The surface this binder covers is a largely nonpolar stretch of strand and loop, set with aromatic rings and prolines and edged by charged side chains. It belongs to a bacterial molybdopterin synthase sulfur carrier subunit.

Target sequence: MMSKIRTTIKFFASMKDAIGERERTVLLPEGSNVDYILKDLKNQYPKLAKMIDCSFIALNEEYALKHTLLKEGDSLAIIPPVSGG

The binder is a nanobody, and it starts as: QVQLVESGGGLVQAGGSLRLSCAASGRISSNDILAWFRQAPGKEREFVAAVAGNGVAKYADSVKGRFTISRDNAKNTVFLQMNSLKPEDTAVYYCAALVFLSGYDDGELAFYWGQGTQVTVSS

Backbone model:
């Protein structure tokens, strides 16, 4: 049996506008890190890769690096350095 | 309301260095992001570097390894150390603050901009 963790992804500003979602809940393998999510998003939205690479990541409202491990119930905000409006 | 004032721009020869400063007034928290953008004539404003209150920084690929962003949270000041300058770095450099309006729950950021400081790199 593969263990899964639930993570909520919150999209800010131009990221929210481009994806068309304010937030998304995903199930990830236990042991996933922030980079797992970022790589998955870049695969789904290749045109957003540069925006994602420049974005700040906040895990539970604390800025995090891409190697930070995720835990059940974590909230991850993706904050691009560009205006959404 | 946040006001931003840049300083430190000027004329420098290629290979030279400049240090930009930006003083922020108003309420800036450690959750807010301070940043530098630049705009060359006839081009769109582009991201240069940004830094969070805990020191995590992001850089555009074109400046990585040459520019260093830092901030002094006590003085609400952000700095951009620009080394190994190239003529392509010529632009008006803008300080910016990315302020969370309702924390992380509503996905909204307010952008505040400075007036800009000219950097000219001659060959």
């Amino acid at each position: 049996m593969m263990s899964k963790i639930r993570t909520t992804i919150k999209f800010f500003a131009s990221m929210k506008d481009a994806i068309g979602e304010r937030e998304r809940t995903v199930l990830l393998p236990e042991g996933s890190n922030v980079d797992y999510i970022l790589k998955d998003l870049k695969n789904q939205y290749p045109k957003l890769a540069k925006m994602i690479d420049c974005s700040f990541i906040a895990l539970n409202e604390e800025y995090a690096l891409k190697h930070t491990l995720l835990k059940e119930g974590d909230s991850l905000a993706i904050i691009p350095p560009v205006s959404g409006g | 309301q946040v006001q931003l004032v840049e300083s430190g721009g000027g004329l420098v020869q290629a290979g030279g260095s400049l240090r930009l400063s930006c003083a922020a007034s108003g309420r800036i928290s450690s959750n807010d992001i301070l940043a530098w953008f630049r705009q060359a004539p006839g081009k769109e404003r582009e991201f240069v570097a940004a830094v969070a209150g805990n020191g995590v920084a992001k850089y555009a690929d074109s400046v990585k390894g040459r520019f260093t962003i830092s901030r002094d949270n006590a003085k609400n000041t952000v700095f951009l150390q620009m080394n190994s300058l190239k003529p392509e770095d010529t632009a008006v450099y803008y300080c910016a603050a990315l302020v969370f309006l309702s924390g992380y729950d509503d996905g909204e950021l307010a952008f505040y901009w400075g007036q800009g400081t000219q950097v000219t790199v001659s060959s």

All the structures and binding effects described here are computed, and none has been measured. Numbering runs sequentially along each chain, without antibody conventions. Changes are always in the binder, and the partners they touch belong to the target. Each mutant is made from the reference, the best design so far.

G103 in CDR3 grazes target F12, while nearby E108 forms a salt bridge with target K16. Would G103A+E108Y be expected to raise or lower binding? Lower it, most likely. The model cannot place this mutant reliably. Tyrosine gives up the charge that pairs with the lysine, and alanine restricts a flexible backbone, so either could be responsible.

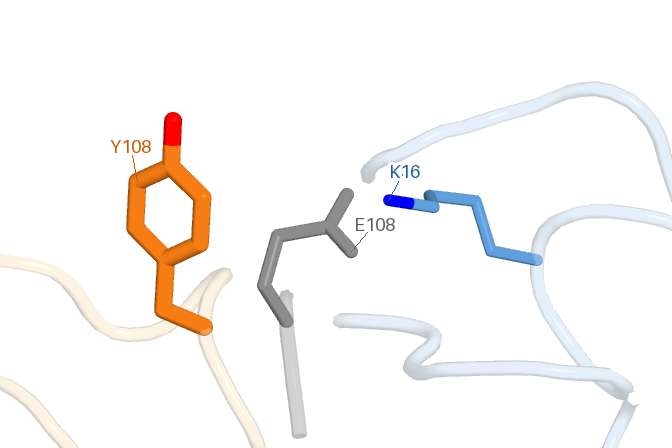
E108Y near target K16, with the old side chain gray, the new one orange and the target blue. Dashes in these pictures mark polar contacts in a single prediction; a bond that most other predictions lack is treated as absent in the text.

N31 in CDR1 makes a backbone hydrogen bond to target Y63. In CDR2, A50 rests on target F56 and K58 on C54 and F56, while D105 in CDR3 bonds to K10 and R22 but lies near the like-charged E61. Is N31Y+A50F+K58M+D105E likely to be harmful? Yes, the prediction is for weaker binding. No dependable pose emerges. One possibility is that a phenyl ring cannot fit where alanine already meets the target.

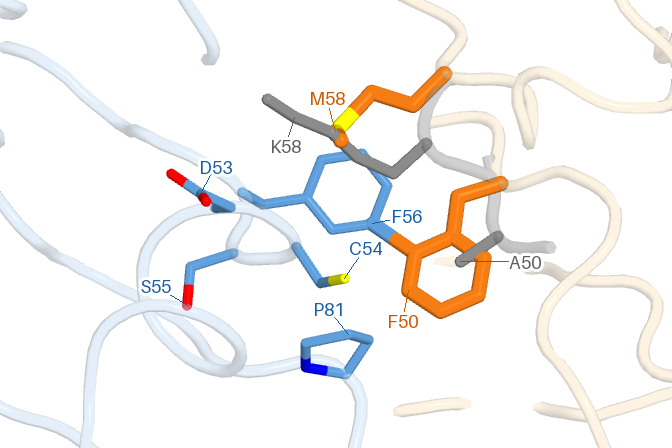
K58M and A50F beside target C54, S55 and F56.

I33 in CDR1 lies against target F56 and Y63, and N54 in CDR2 touches Y63 and hydrogen-bonds to its backbone. In CDR3, L98 meets P81, and F100 meets F12 and I79. Does I33M+N54F+L98D+F100L strengthen or weaken the modelled complex? It weakens it greatly, leaving the placement uncertain. Aspartate against a nonpolar proline is a plausible culprit, as is losing the asparagine's hydrogen-bonding group.

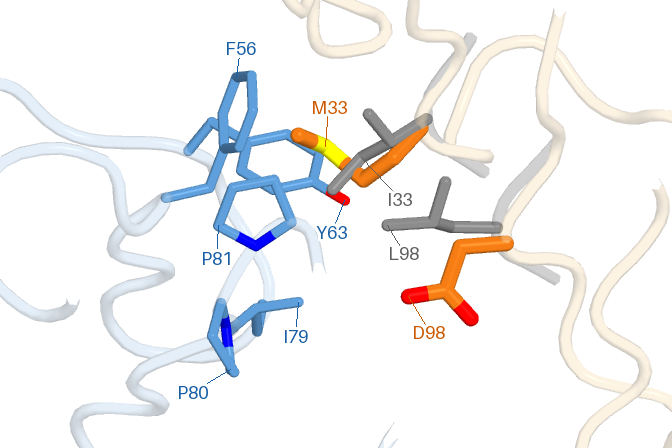
I33M and L98D, overlaid on the reference pose, with target F56, Y63 and P81.

I28 in CDR1 has no lasting contact, K58 lies on target C54 and F56, F100 on F12 and I79, and L109 in CDR3 on I79. How does I28V+K58Y+F100R+L109I stack up against the reference? Behind it in predicted binding. With no trustworthy pose we can only infer, but arginine brings a charge to a spot with nonpolar partners.

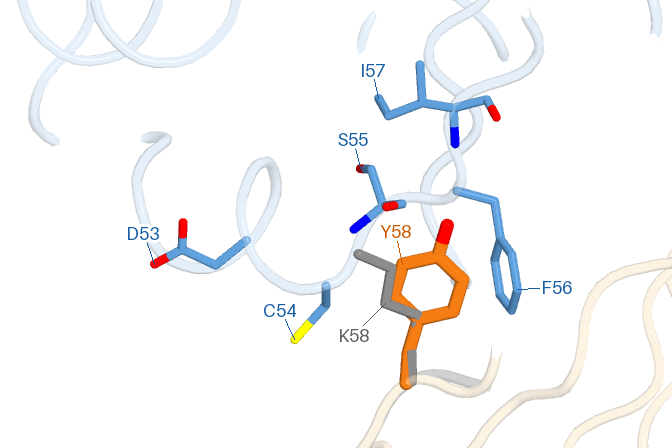
K58Y, overlaid on the reference pose, with target C54, S55 and F56.

A50 and K58 both touch target F56, D105 pairs with K10, and F111 in CDR3 covers P81, V82 and S83. Does A50M+K58F+D105W+F111I help or hurt? It is predicted to hurt badly, and the binder finds no clear position. Three bulkier side chains may crowd the interface just as a broad aromatic contact is taken away.

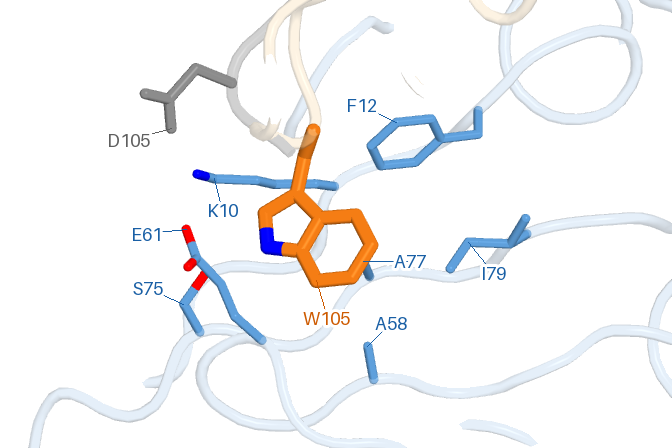
D105W, overlaid on the reference pose, with target K10, F12 and E61.

The binder's V56, in CDR2, touches the target's F56. Does V56I leave predicted binding better or worse? Better. Isoleucine keeps that contact and also reaches Y63, A64 and L65, although binder N54 stops packing against Y63. One extra carbon seems to extend the nonpolar contact while preserving valine's branched shape. This mutant becomes the reference.

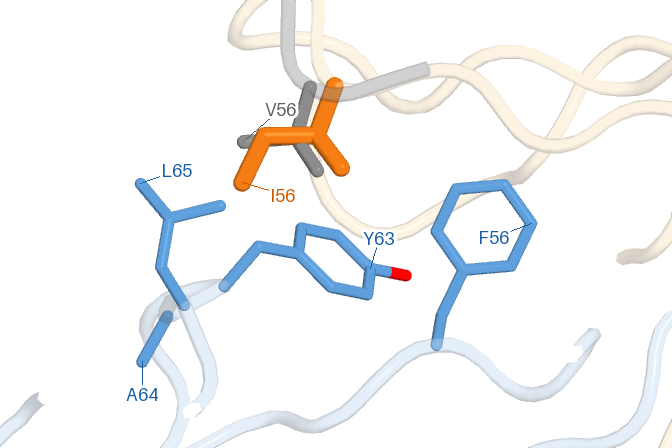
V56I among target F56, Y63, A64 and L65.

N54 bonds to the backbone of target Y63, F100 touches F12 and I79, and E108 pairs with K16. Y104 in CDR3 spans F12, A58, E61, A77 and I79. Is N54S+F100L+Y104A+E108G expected to raise or lower binding? The prediction is a steep drop, with no reliable pose. All four side chains shrink, which probably strips away too much packing along with the salt bridge.

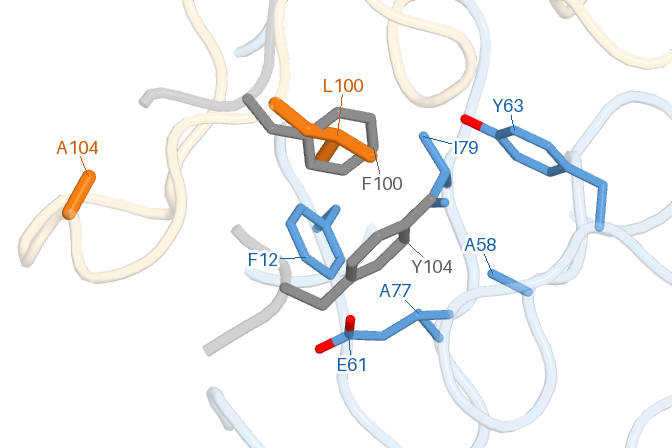
Y104A and F100L, overlaid on the reference pose, with target F12, E61 and I79.

G107 in CDR3 uses its backbone to bond with target A13 and K16. F100 and L109 both touch F12, and E108 pairs with K16. Is F100R+G107P+E108I+L109K likely to do harm? Yes, a great deal in the model. R100 now bonds to Y63, P107 lies on F12 and I79, I108 touches I79, and K109 has no stable partner. Binder Y104 also loses F12 and A58. Proline has no backbone NH to donate, and two new charges replace nonpolar side chains, so the loop's fit probably suffers in several ways.

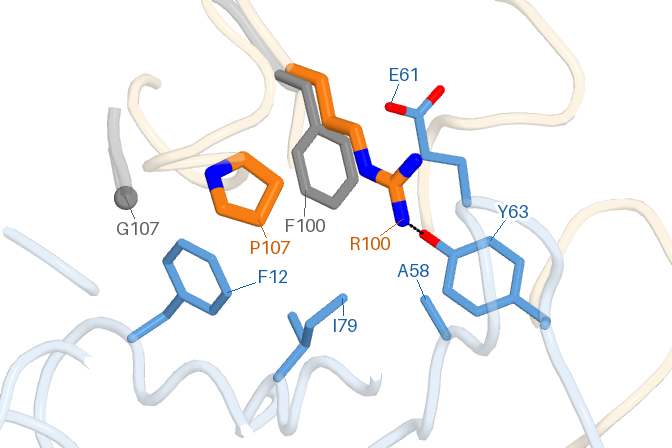
G107P and F100R with target F12, Y63 and I79, the old binder overlaid on the new pose.

N31 bonds through its backbone to target Y63, and G107 to A13 and K16. F100 and Y104 both cover F12 and I79. Does N31S+F100L+Y104M+G107L strengthen or weaken the computed complex? It strengthens it. S31 keeps its bond, L100 stays on F12, and M104 touches F12, E61 and I79. L107 retains the A13 bond and adds packing against K10, F11, F12 and R22. Binder L109 gains A13 and I79, while D106 loses its bond to R22. Leucine may fill space that glycine left empty, though no single change can claim the credit. All four carry forward.

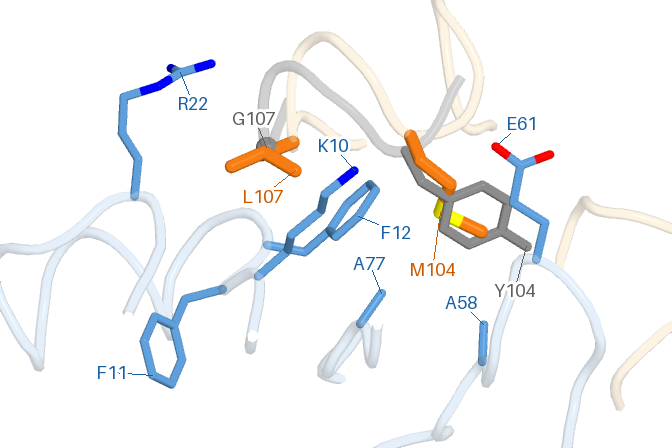
Y104M and G107L with target K10, F11, F12 and R22.

L100 now touches target F12, and L109 touches F12, A13 and I79. Where does L100F+L109F stand against the reference? Far behind in predicted binding. The binder adopts a different pose, in which F100 has no lasting contact and F109 keeps F12 and I79 but loses A13. Two added rings may be more than the space around target F12 can hold.

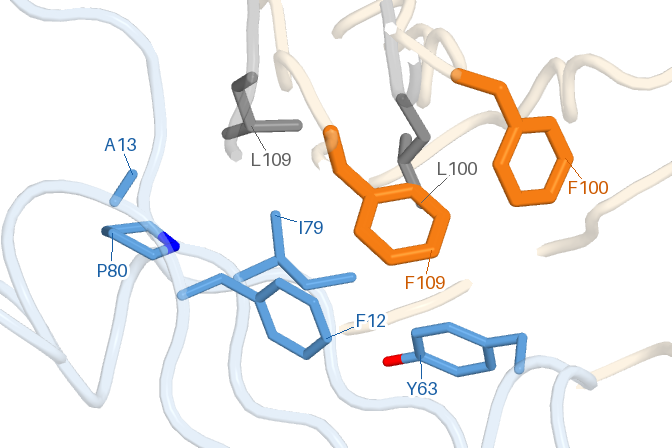
L109F and L100F with target F12, A13 and I79.

S30 in CDR1 brushes target Y63, I33 lies on F56 and Y63, N54 bonds to the Y63 backbone, and G103 skims F12. Does S30R+I33M+N54W+G103E help or hurt? It hurts severely in the prediction, and no convincing placement remains. I33M and an aromatic at binder position 54 have appeared together before, with a similar result, but their effects cannot be separated.

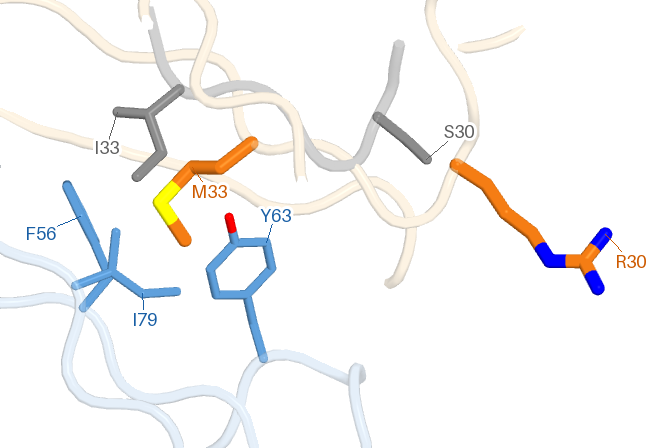
I33M and S30R with target F56, Y63 and I79.

A50 rests on target F56, and L109 on F12, A13 and I79. Does A50G+L109I leave modelled binding better or worse? Better. G50 hardly reaches F56, while I109 keeps the leucine's partners and adds P80. Binder L107 gains a backbone bond to K16, K58 trades a hydrogen bond to S55 for packing, and I56 leaves target F56. Trimming one side chain and reshaping another may let the surfaces settle together. Both changes enter the reference.

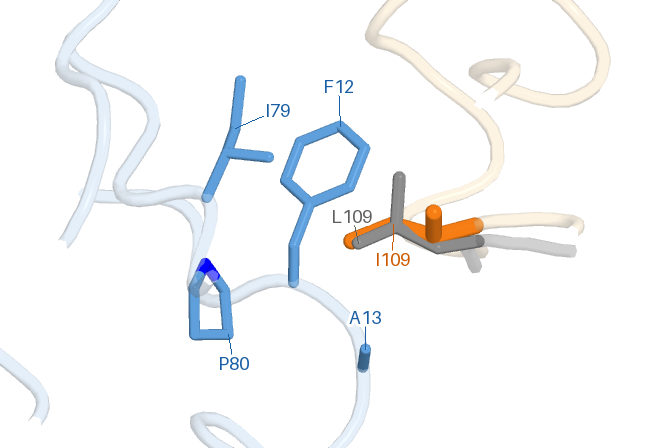
L109I with target F12, A13, I79 and P80.

L100 sits against target F12 and I79, and E108 pairs with K16. Would L100K+E108R be predicted to raise or lower binding? Lower it, most likely. K100 keeps F12 and forms a salt bridge with E61, but leaves I79. R108 only grazes F12, and binder L107 loses its bond to K16. The new ion pair apparently cannot make up for the old one and the lost packing.

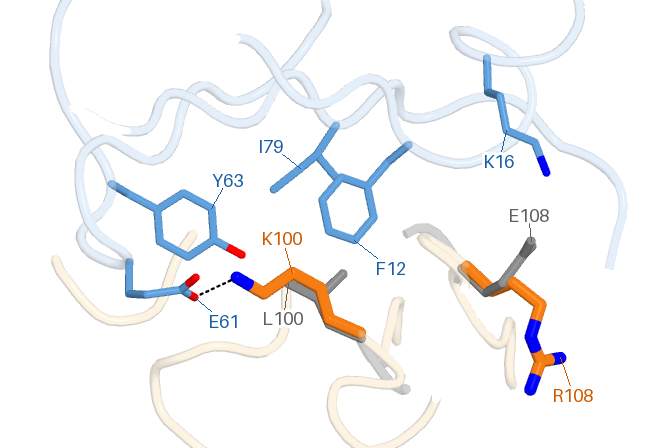
L100K and E108R with target F12, K16, E61 and I79.

S31 and D105 make backbone hydrogen bonds to target Y63 and R22, respectively. Is S31G+D105K likely to be harmful? No, it is predicted to be roughly neutral, and the reference stays. G31 keeps its bond, which needs no side chain, while K105 only skims R22. Tolerance of a charge reversal suggests that position 105 contributes little in this design.

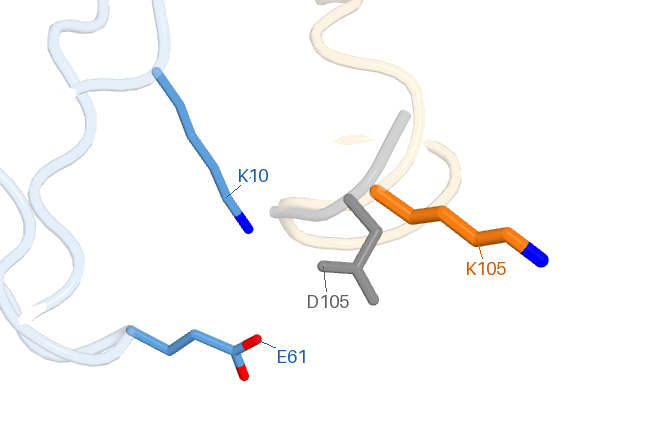
D105K near target K10 and E61.

N54 bonds to the backbone of target Y63, and M104 touches F12. Does N54R+M104I strengthen or weaken the modelled complex? It weakens it sharply. Neither new residue holds a contact, and elsewhere binder K58 loses S55, L100 loses F12 and L107 loses K10. Arginine may be too long for the asparagine's bond, and branched isoleucine may lack methionine's reach.

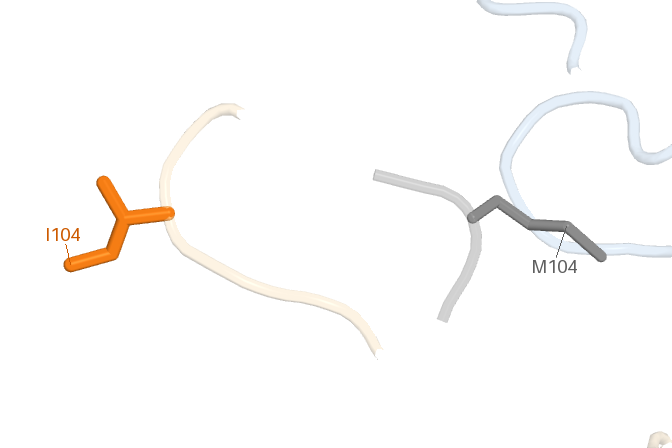
M104I, with the old binder overlaid on the new pose and no target residue near enough to draw.

G50 lies just within reach of target F56, and K58 runs along C54, S55 and F56. How does G50R+K58G compare with the reference? Its predicted binding falls far behind, and its pose is unresolved. Arginine probably crowds position 50, while glycine removes the long carbon chain that lysine lays against the target.

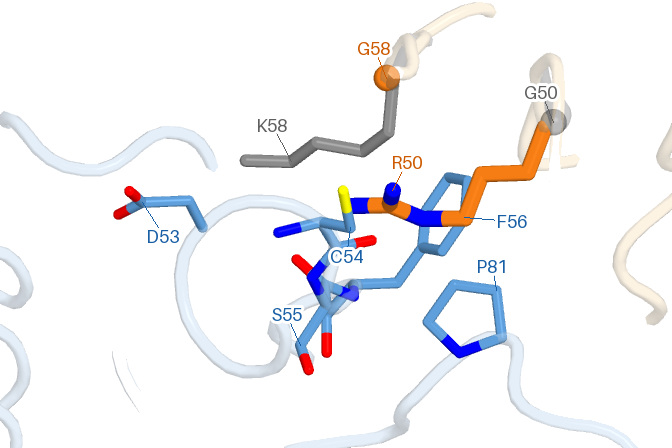
K58G and G50R, overlaid on the reference pose, with target C54, S55 and F56.

S31 makes its backbone bond to target Y63, and V51 in CDR2 brushes F56. Does S31R+V51I help or hurt? Neither, as far as the prediction shows, so the reference stays. R31 keeps the bond and adds a salt bridge with E61, I51 remains marginal, and binder D105 loses its bond to R22. The new ion pair may be too exposed to water to add much.

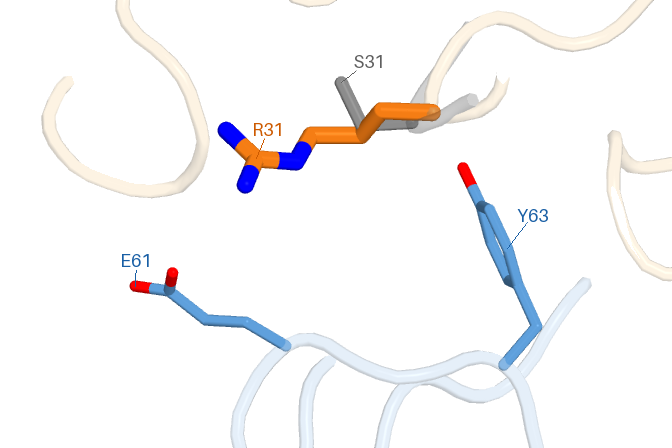
S31R with target E61 and Y63.

L100 is in contact with target F12 and I79. Does L100F on its own leave computed binding better or worse? Worse. F100 touches the same partners, but binder M104 shifts from F12 to Y63, D105 loses its bond to R22, and L107 loses its backbone bond with A13. The larger ring seems to displace the rest of CDR3, so leucine appears to suit this version of the loop better.

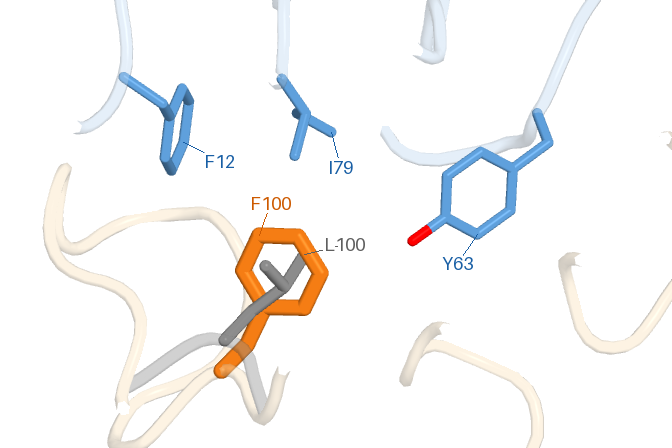
L100F with target F12, Y63 and I79.

The best design overall carries N31S+A50G+V56I+F100L+Y104M+G107L+L109I. It is predicted to bind far better than the start, with a confidently modelled interface.

Final sequence: QVQLVESGGGLVQAGGSLRLSCAASGRISSSDILAWFRQAPGKEREFVAGVAGNGIAKYADSVKGRFTISRDNAKNTVFLQMNSLKPEDTAVYYCAALVLLSGMDDLEIAFYWGQGTQVTVSS

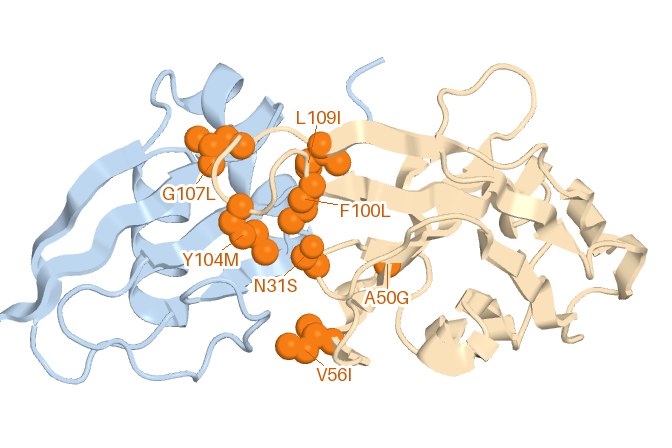
The whole final complex, with the target pale blue, the binder pale orange and side chains that differ from the start as orange spheres.

What does this target want? Around its F12, A13 and I79, the predictions favor medium-sized nonpolar side chains in CDR3: leucine at 100 and 107, methionine at 104 and isoleucine at 109, with the backbone of 107 free to bond to A13 and K16. Around target F56 and Y63 to L65, they favor isoleucine at binder position 56 and a small residue at 50, alongside the retained I33, A52 and K58. Binder F37, F47, L98 and F111 cover target P81 to S83.

Binder N54 and E108 look worth keeping for their polar bonds, since every mutant replacing either fares worse in the model, though always with other changes present. Positions 31 and 105 appear more forgiving. The predictions argue against bulk at 50, a ring at 100 in the final loop, proline at 107, and charges in the nonpolar patch, even when they form a new salt bridge.